Side-chain changes in a minibinder against a putative Se/S carrier protein-like domain

A helical methionine marks the site on the target, a putative Se/S carrier protein-like domain-containing protein from Eubacteriales. The site also takes in a mostly nonpolar patch of strands and a loop bearing an arginine.

Target sequence: MIYLSFYTTTHSMQGEAEAKKRGVNAALCPTPRRIGGSCSLSLRFDGPDAESAGRAFFDSMTVPCTLYRMEGEEPERLAHRDA

Starting binder, 94 residues: NSKEYEVKVPKVGETIKIEVDGDDTLKIDFEKDGIVIRIVAEKEGNVWHIKASGLLKKTGKEFETELEAEDYSLEEVMIILVEIFIADYEIVNQ

Modelled complex:
Amino acid sequence: MIYLSFYTTTHSMQGEAEAKKRGVNAALCPTPRRIGGSCSLSLRFDGPDAESAGRAFFDSMTVPCTLYRMEGEEPERLAHRDA
Amino acid sequence: NSKEYEVKVPKVGETIKIEVDGDDTLKIDFEKDGIVIRIVAEKEGNVWHIKASGLLKKTGKEFETELEAEDYSLEEVMIILVEIFIADYEIVNQ
């Protein structure tokens, strides 16, 4: 499972709107509890291209965000952008 | 048998009402100064289905989203709805 977390819910919902506009297979969802330091809602990338789509979407973001791979309950940080 | 809670939302300077019906339905209906926001959360089994919309009448700017939350308490979903309200309000006012 690939997640993109943001610091504010506004950024998460704007991110969802942008993903819909681009036709990216992503959905707004509750942030997995093991992912700390972010708001309650994140984007989840679905399907066989999830990781490549998530990385491309992360690269296009201009706001602070973090890309994770979740296997079971363990997050692995794939990419991070500070304020 | 619905109850209504009044919640101050300092981040956007508004006060909202959350209608709670039983243990399985939450609603926010907000309309002020041309801003219309509607959020509904309905629980089916262990999953909450949340739908939210916002409109700024002056510009026609709209926003819609939906999500599911599994194994969340009513109190946790209330918090999510307030966060969604803030985001919806900020997005349509941009």
């Amino acid at each position: 499972m690939i997640y993109l977390s943001f610091y504010t819910t506004t950024h998460s919902m704007q991110g969802e709107a942008e993903a819909k506009k681009r036709g990216v297979n992503a959905a707004l969802c509750p942030t997995p509890r093991r992912i700390g330091g972010s708001c309650s809602l994140s984007l989840r990338f679905d399907g066989p291209d999830a990781e490549s789509a998530g990385r491309a979407f992360f690269d296009s973001m201009t706001v602070p965000c973090t890309l994770y791979r979740m296997e079971g309950e363990e997050p692995e940080r794939l990419a991070h952008r500070d304020a | 048998n619905s109850k209504e809670y009044e919640v101050k939302v300092p981040k956007v300077g508004e006060t909202i009402k959350i209608e709670v019906d039983g243990d399985d339905t939450l609603k926010i209906d907000f309309e002020k100064d041309g801003i219309v926001i509607r959020i509904v959360a309905e629980k089916e089994g262990n999953v909450w289905h949340i739908k939210a919309s916002g409109l700024l009448k002056k510009t026609g700017k709209e926003f819609e989203t939906e999500l599911e939350a599994e194994d969340y308490s009513l109190e946790e979903v209330m918090i999510i709805l307030v966060e969604i309200f803030i985001a919806d309000y900020e997005i349509v006012n941009q």

All structures and effects on binding here come from structure prediction, and are presumably fair guesses rather than measurements. At the start, binder Phe63, Ile84, Ala87 and Ile91 surround the methionine, target Met13, while binder Tyr72 and Glu76 meet target Arg33. The binder presents its sixth strand, its first helix and the loop between them. Each candidate changes binder residues in the baseline, the best design so far, and is compared with it.

The first candidate changes helix residues Ile84 to Val and Ala87 to Glu. Ile84 rests on target Met13 and Leu41, and Ala87 on target Thr9, Thr10 and Met13. Due to these changes, the predicted interaction is severely undermined. No reliable pose emerges, perhaps because glutamate is too large and polar for alanine's niche, though the shorter valine may contribute.

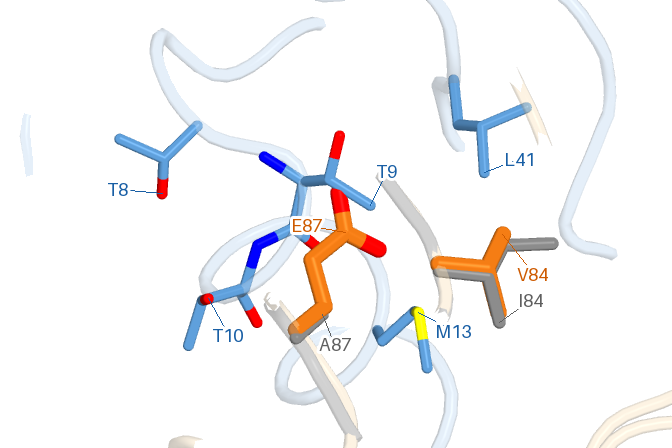
Ala87 to Glu and Ile84 to Val on the baseline pose, with old side chains gray, new ones orange, and target residues including Thr9, Thr10, Met13 and Leu41 blue. Throughout, dashed lines are the polar contacts of just the one model drawn; some don't hold up in repeat predictions, and the text doesn't count them.

On the strand, Thr65 to Ala replaces a hydrogen-bond partner of target Glu16, and Leu67 to Phe a residue lying against target Leu28, Cys29 and Leu41. Should the binder carry both, its affinity is expected to fall. Ala65 only grazes the target, and Phe67 keeps Leu28 and Leu41 but misses Cys29. Losing the hydrogen bond without gaining packing is a plausible cost.

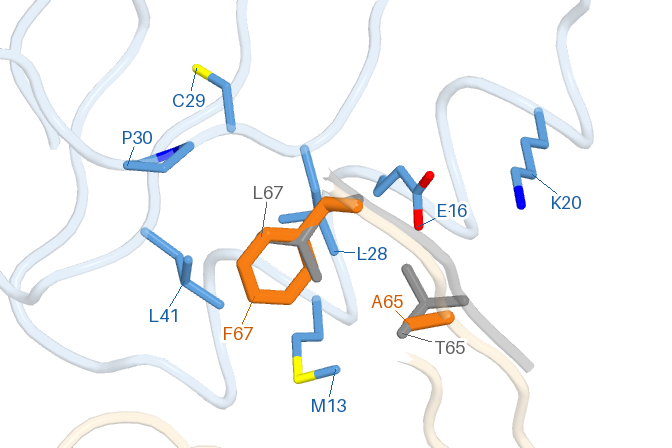
Leu67 to Phe and Thr65 to Ala, near target Glu16, Leu28, Cys29 and Leu41.

A helix candidate combines Ile80 to Val, Glu83 to Ser, Glu90 to Arg and Ile91 to Val. On the target, Ile80 grazes Leu41, Glu83 meets Thr9 and Ser40, Glu90 hydrogen-bonds to Thr10, and Ile91 covers Met13 and Gln14. It is through these changes that the binder is modified, and its predicted affinity falls sharply. The binder cannot be placed reliably, leaving the cause unresolved.

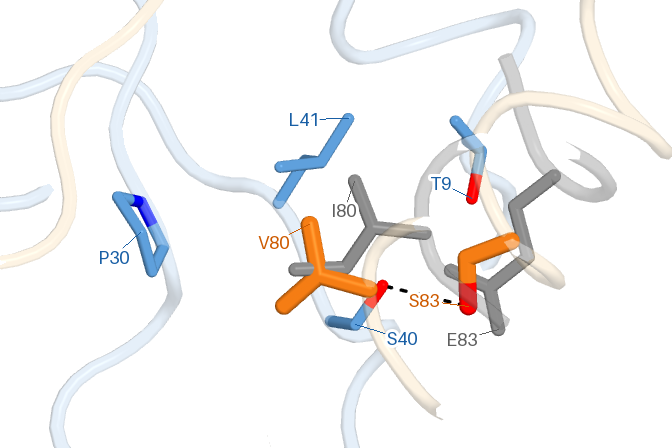
Glu83 to Ser and Ile80 to Val, with target Thr9, Pro30, Ser40 and Leu41.

Phe63 to Trp, Leu67 to Ile, Ala87 to Val and Ile91 to Val come together. Leu67 sits on the target's strands, and the other three touch target Met13. Due to this set, the modelled interaction is greatly weakened. No dependable pose results; the branched valine may crowd position 87, but no change is isolated.

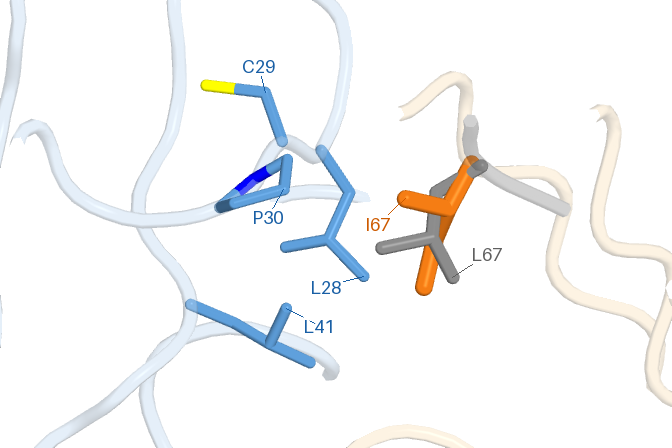
Leu67 to Ile, with target Leu28, Cys29, Pro30 and Leu41.

Tyr72 to Gln alters a loop residue lying on target Pro30 and Arg33, and Ile91 to Thr a helix residue on target Met13 and Gln14. Should the binder carry these, its predicted affinity will fall steeply. Gln72 retains only Pro30, Thr91 has no lasting contact, and binder Ile84 and Ala87 leave Met13. New packing elsewhere apparently fails to compensate.

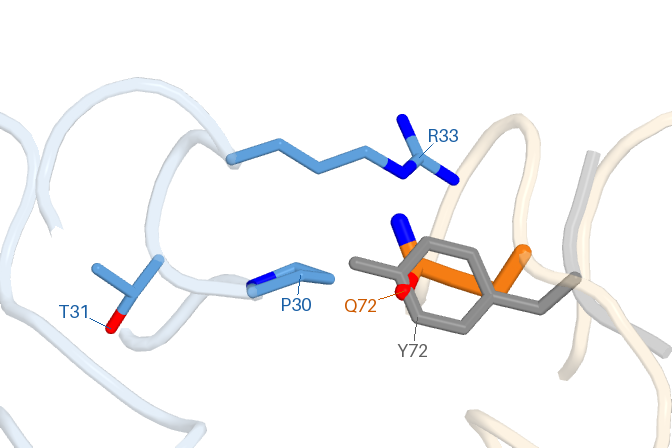
Tyr72 to Gln, with target Pro30, Thr31 and Arg33.

Phe63 to Arg replaces the strand's ring on target Met13, while Ile80 to Val shortens a residue grazing target Leu41. With the binder so modified, its computed affinity falls. Arg63 still lies on Met13, hydrogen-bonds to its backbone and forms a salt bridge with target Glu16, and Val80 settles on Leu41. These contacts do not explain the loss, though partly burying a charge may be costly.

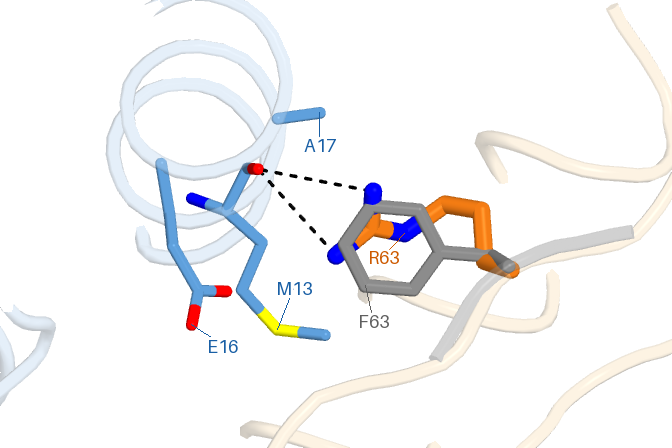
Phe63 to Arg, with target Met13, Glu16 and Ala17.

In the helix, Ile79, which has no lasting target contact, changes to Gln, and Ile80, grazing target Leu41, changes to Met. Due to this pair, the predicted interaction is reinforced, and the candidate becomes the baseline. Met80 and binder Leu67 now press on target Pro30, while Gln79 stays clear of the target. Methionine's reach may help, as may a polar residue at a position left uncovered.

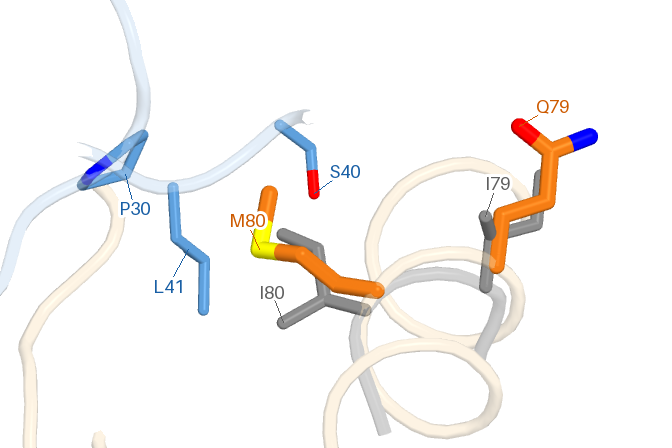
Ile80 to Met and Ile79 to Gln, with target Pro30, Ser40 and Leu41.

Glu68 to Leu changes a strand residue brushing target Pro30, and Glu76 to Lys changes the helix's salt-bridge partner for target Arg33. Should the binder carry both, its affinity is expected to drop sharply. Leu68 still only brushes Pro30, Lys76 disengages, and binder Tyr72 comes off Arg33. The likely cause is a positive charge where the arginine had a negative partner.

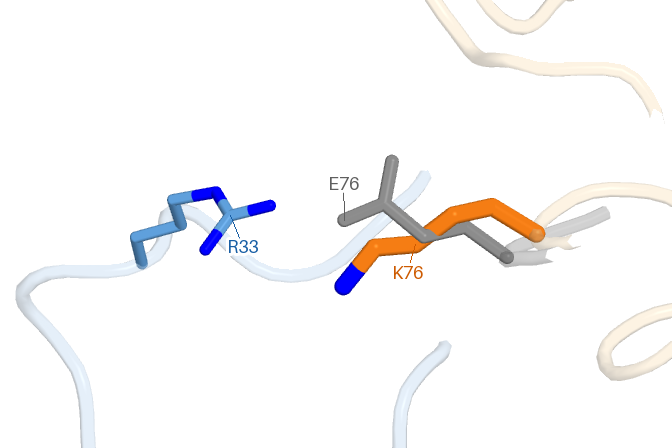
Glu76 to Lys, with target Arg33.

Next are Thr65 to Val and Glu83 to Leu. Thr65 hydrogen-bonds to target Glu16 and touches Leu28; Glu83 hydrogen-bonds to target Thr9 and Ser40. It is through this pair that the binder is modified, and its predicted affinity rises, so both are carried forward. Val65 lies on target Met13 and Leu28, and Leu83 on Thr9. Binder Phe63 also gains target Ala17, and binder Glu76 and Gln79 gain target Cys39. Broader packing seems to outweigh the lost hydrogen bonds.

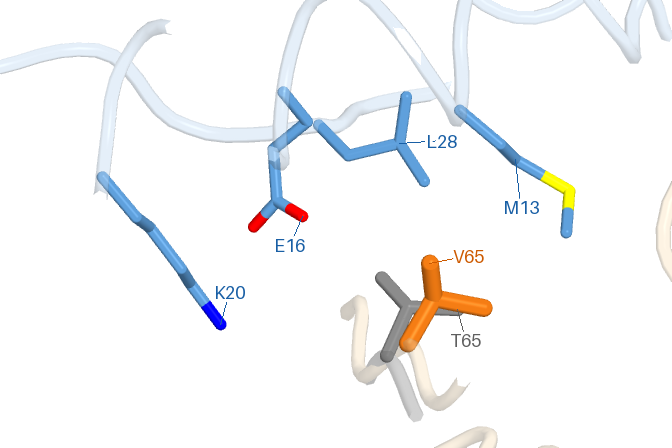
Thr65 to Val, with target Met13, Glu16, Lys20 and Leu28.

Another candidate joins Lys11 to Glu, Glu62 to Thr, Glu66 to Ala and Met80 to Ile. The first two lack stable target contacts, Glu66 skims target Glu16, and Met80 rests on target Pro30 and Cys39. Under these changes, the modelled interaction is essentially undisturbed, and the baseline stays. Ile80 keeps Pro30 but not Cys39, suggesting that methionine itself is dispensable here.

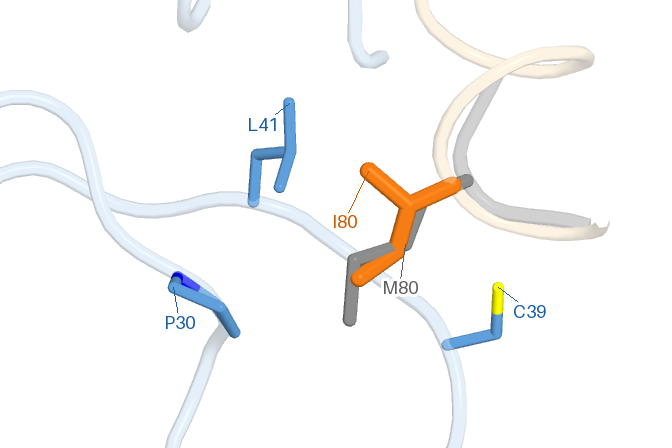
Met80 to Ile, with target Pro30, Cys39 and Leu41.

Val65 to Thr and Gln79 to Ile restore two starting residues. Val65 touches target Met13 and Leu28, and Gln79 target Cys39. Should the binder carry these reversions, its predicted affinity will fall steeply. Thr65 regains the hydrogen bond to target Glu16 but leaves Met13, and binder positions 76, 79 and 80 all lose Cys39. The hydrogen bond appears a poor exchange for that packing.

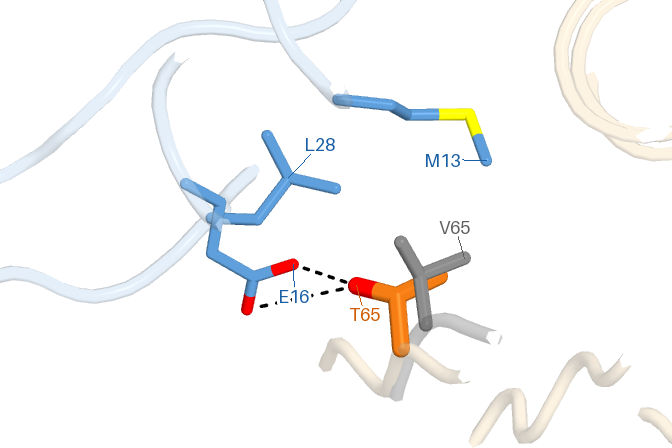
Val65 to Thr, with target Met13, Glu16 and Leu28.

Leu26 to Val, off the interface in the third strand, accompanies Ala87 to Gly, which removes a methyl group from among target Thr9, Thr10 and Met13. With the binder so modified, its computed affinity falls sharply. Neither new residue holds a target contact, and the backbone of binder Ile84 now hydrogen-bonds to Thr9. Glycine probably leaves a gap and may loosen the helix.

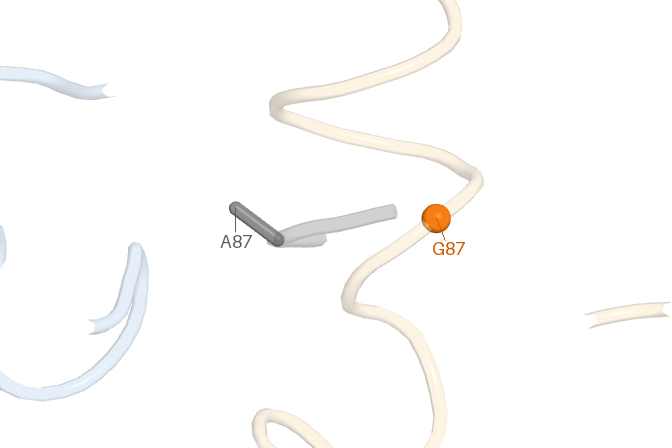
Ala87 to Gly, with the baseline laid onto the candidate's pose.

A further candidate carries Phe63 to Leu, Glu76 to Lys, Ile84 to Met and Glu90 to Tyr. On the target, Phe63 meets Met13 and Ala17, Glu76 meets Arg33 and Cys39, Ile84 meets Met13 and Leu41, and Glu90 meets Thr10. Due to these changes, the predicted interaction is severely undermined. No trustworthy pose is found. The charge reversal at 76 is again a suspect, though any of the others could contribute.

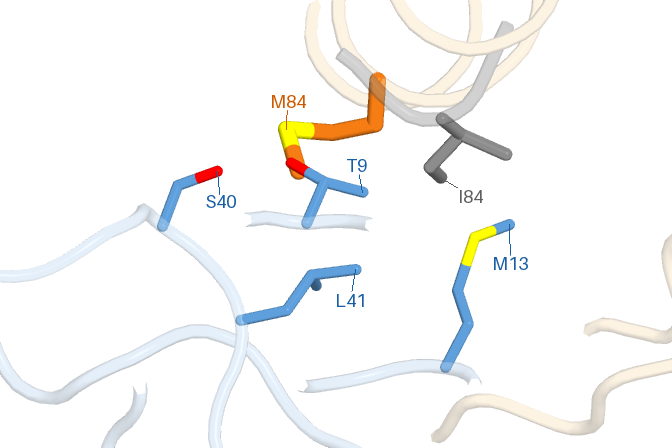
Ile84 to Met, with target Thr9, Met13, Ser40 and Leu41.

On the strand, Phe63 to Trp enlarges the ring over target Met13 and Ala17, and Glu66 to Ser shortens a residue skimming target Glu16. Should the binder carry both, its affinity is expected to hold roughly steady, so the baseline stays. Trp63 adds target Gln14 while binder Ile84 loses Met13, and the two effects may cancel.

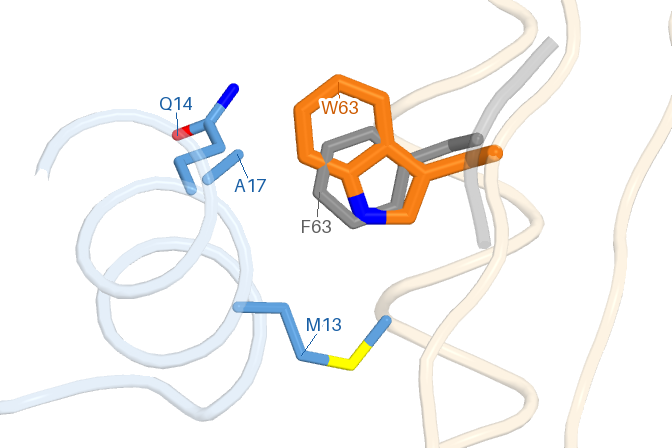
Phe63 to Trp, with target Met13, Gln14 and Ala17.

Glu76 to Lys is now paired with Glu90 to Asp. Glu76 engages target Arg33 and Cys39, and Glu90 hydrogen-bonds to target Thr10. It is through these helix changes that the binder is modified, and its predicted affinity falls steeply. The pose is too uncertain to read. Repulsion from Arg33 would fit every Lys76 candidate, although aspartate might also fall short of Thr10.

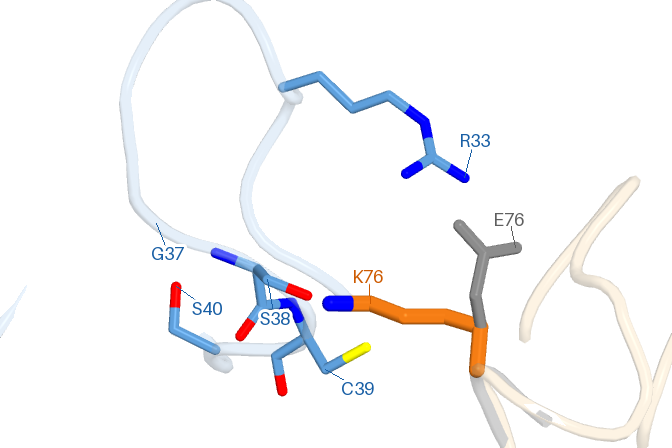
Glu76 to Lys on the baseline pose, near target Arg33, Ser38 and Cys39.

Thr25 to Val, at a third-strand position without lasting target contact, joins Ala87 to Gly, at the position facing target Thr9, Thr10 and Met13. Due to the pair, the modelled interaction is greatly weakened. Gly87 loses those partners and the binder shifts, bringing its Ile84 to target Thr9, Cys39 and Ser40. The alanine methyl may help set the helix's position.

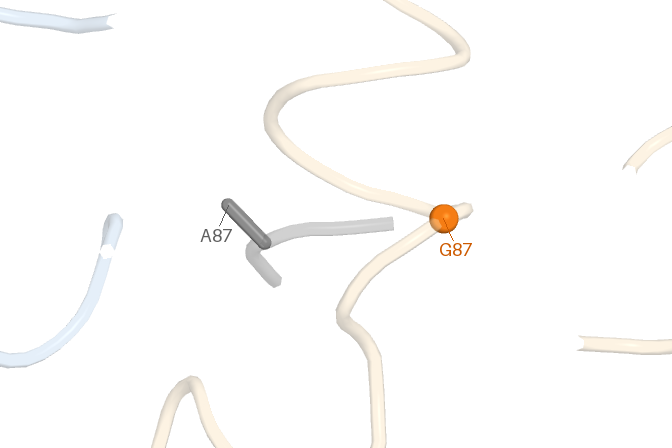
Ala87 to Gly, with the baseline superposed on this candidate.

Glu68 to Asp shortens the residue brushing target Pro30, alongside Ala87 to Gly in its niche beside target Met13. Should the binder carry these, its predicted affinity will drop sharply. Asp68 grazes target Cys29 and Pro30, Gly87 disengages, and the pose shifts, taking binder Leu67 off target Leu28 and Leu41. Similar losses with different companion changes point to the glycine.

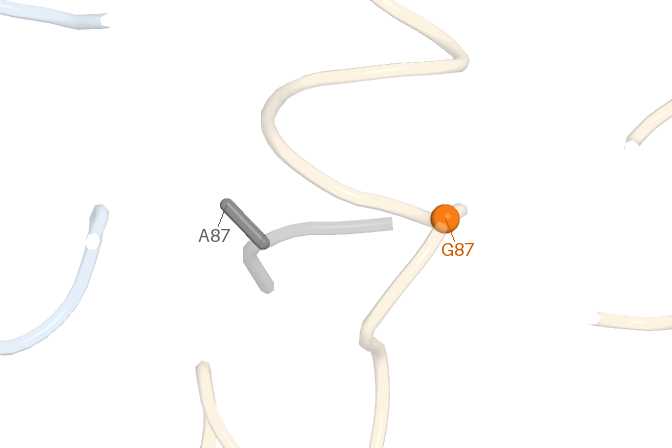
Ala87 to Gly, with the baseline overlaid on the new pose.

Glu68 to Asp, Asp71 to Tyr, Tyr72 to Arg and Asp88 to Leu span strand, loop and helix. Glu68, Asp71 and Asp88 graze target Pro30, Arg33 and Met13 respectively, and Tyr72 lies on Pro30 and Arg33. With the binder so modified, its computed affinity rises, and this becomes the baseline. Asp68 remains peripheral, Tyr71 hydrogen-bonds through its backbone to Arg33, and Leu88 settles on Met13. Arg72 hydrogen-bonds to the backbone of target Thr31 and Ser38, and lies against Arg33 despite their like charges. The added hydrogen bonds and nonpolar cover plausibly outweigh that repulsion, but their shares cannot be separated.

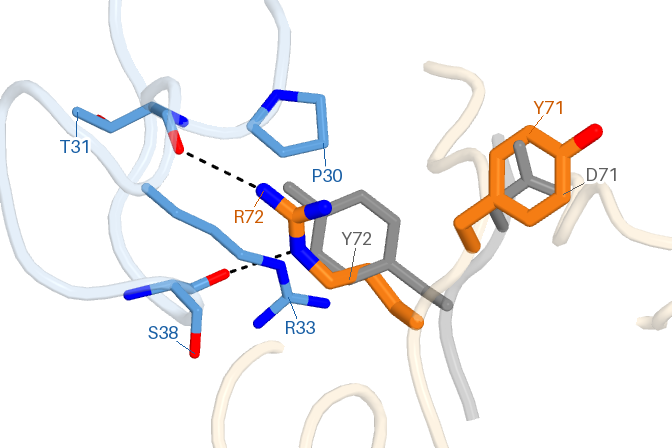
Tyr72 to Arg and Asp71 to Tyr, with target Pro30, Thr31, Arg33 and Ser38.

Leu67 to Phe changes the strand residue on target Cys29 and Leu41, and Ile86 to Val a helix residue skimming target Thr10. Under these changes, the predicted interaction is largely undisturbed, and neither is kept. Phe67 trades Cys29 for target Leu28, and Val86 remains marginal. This hints that Ala65 caused the earlier loss seen with Phe67, although the baselines differ.

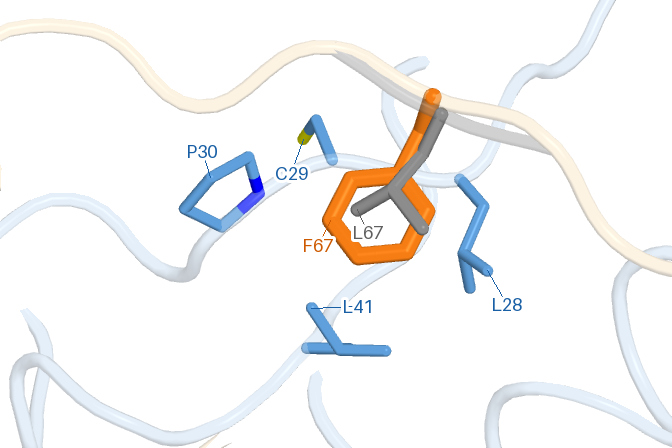
Leu67 to Phe, with target Leu28, Cys29, Pro30 and Leu41.

The best design overall differs from the start by Val65, Asp68, Tyr71, Arg72, Gln79, Met80, Leu83 and Leu88. Its interface is modelled with confidence, and it is predicted to bind far better than the starting binder.

Final sequence: NSKEYEVKVPKVGETIKIEVDGDDTLKIDFEKDGIVIRIVAEKEGNVWHIKASGLLKKTGKEFEVELDAEYRSLEEVMQMLVLIFIALYEIVNQ

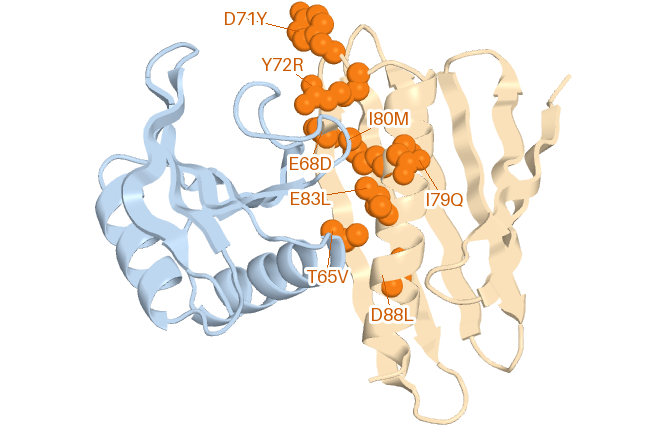
The final complex, with the target pale blue, the binder pale orange and side chains that differ from the start as orange spheres.

The predictions favor a nonpolar enclosure for target Met13, built from an aromatic ring at binder position 63, aliphatic side chains at 65, 84, 88 and 91, and alanine at 87. They also favor nonpolar residues at 67, 80 and 83 against the target's strands, Cys39 and Thr9, with some latitude at 67 and 80. Among polar residues, the favored binder pairs Glu76 with target Arg33, sets Gln79 beside target Cys39, and hydrogen-bonds through Arg72 to the target backbone and through Glu90 to target Thr10. Because every candidate combines changes, these preferences are inferences. On that footing, the predictions argue against lysine at 76, arginine at 63, shrinking or enlarging Ala87, and giving up packing on Met13 for a polar contact.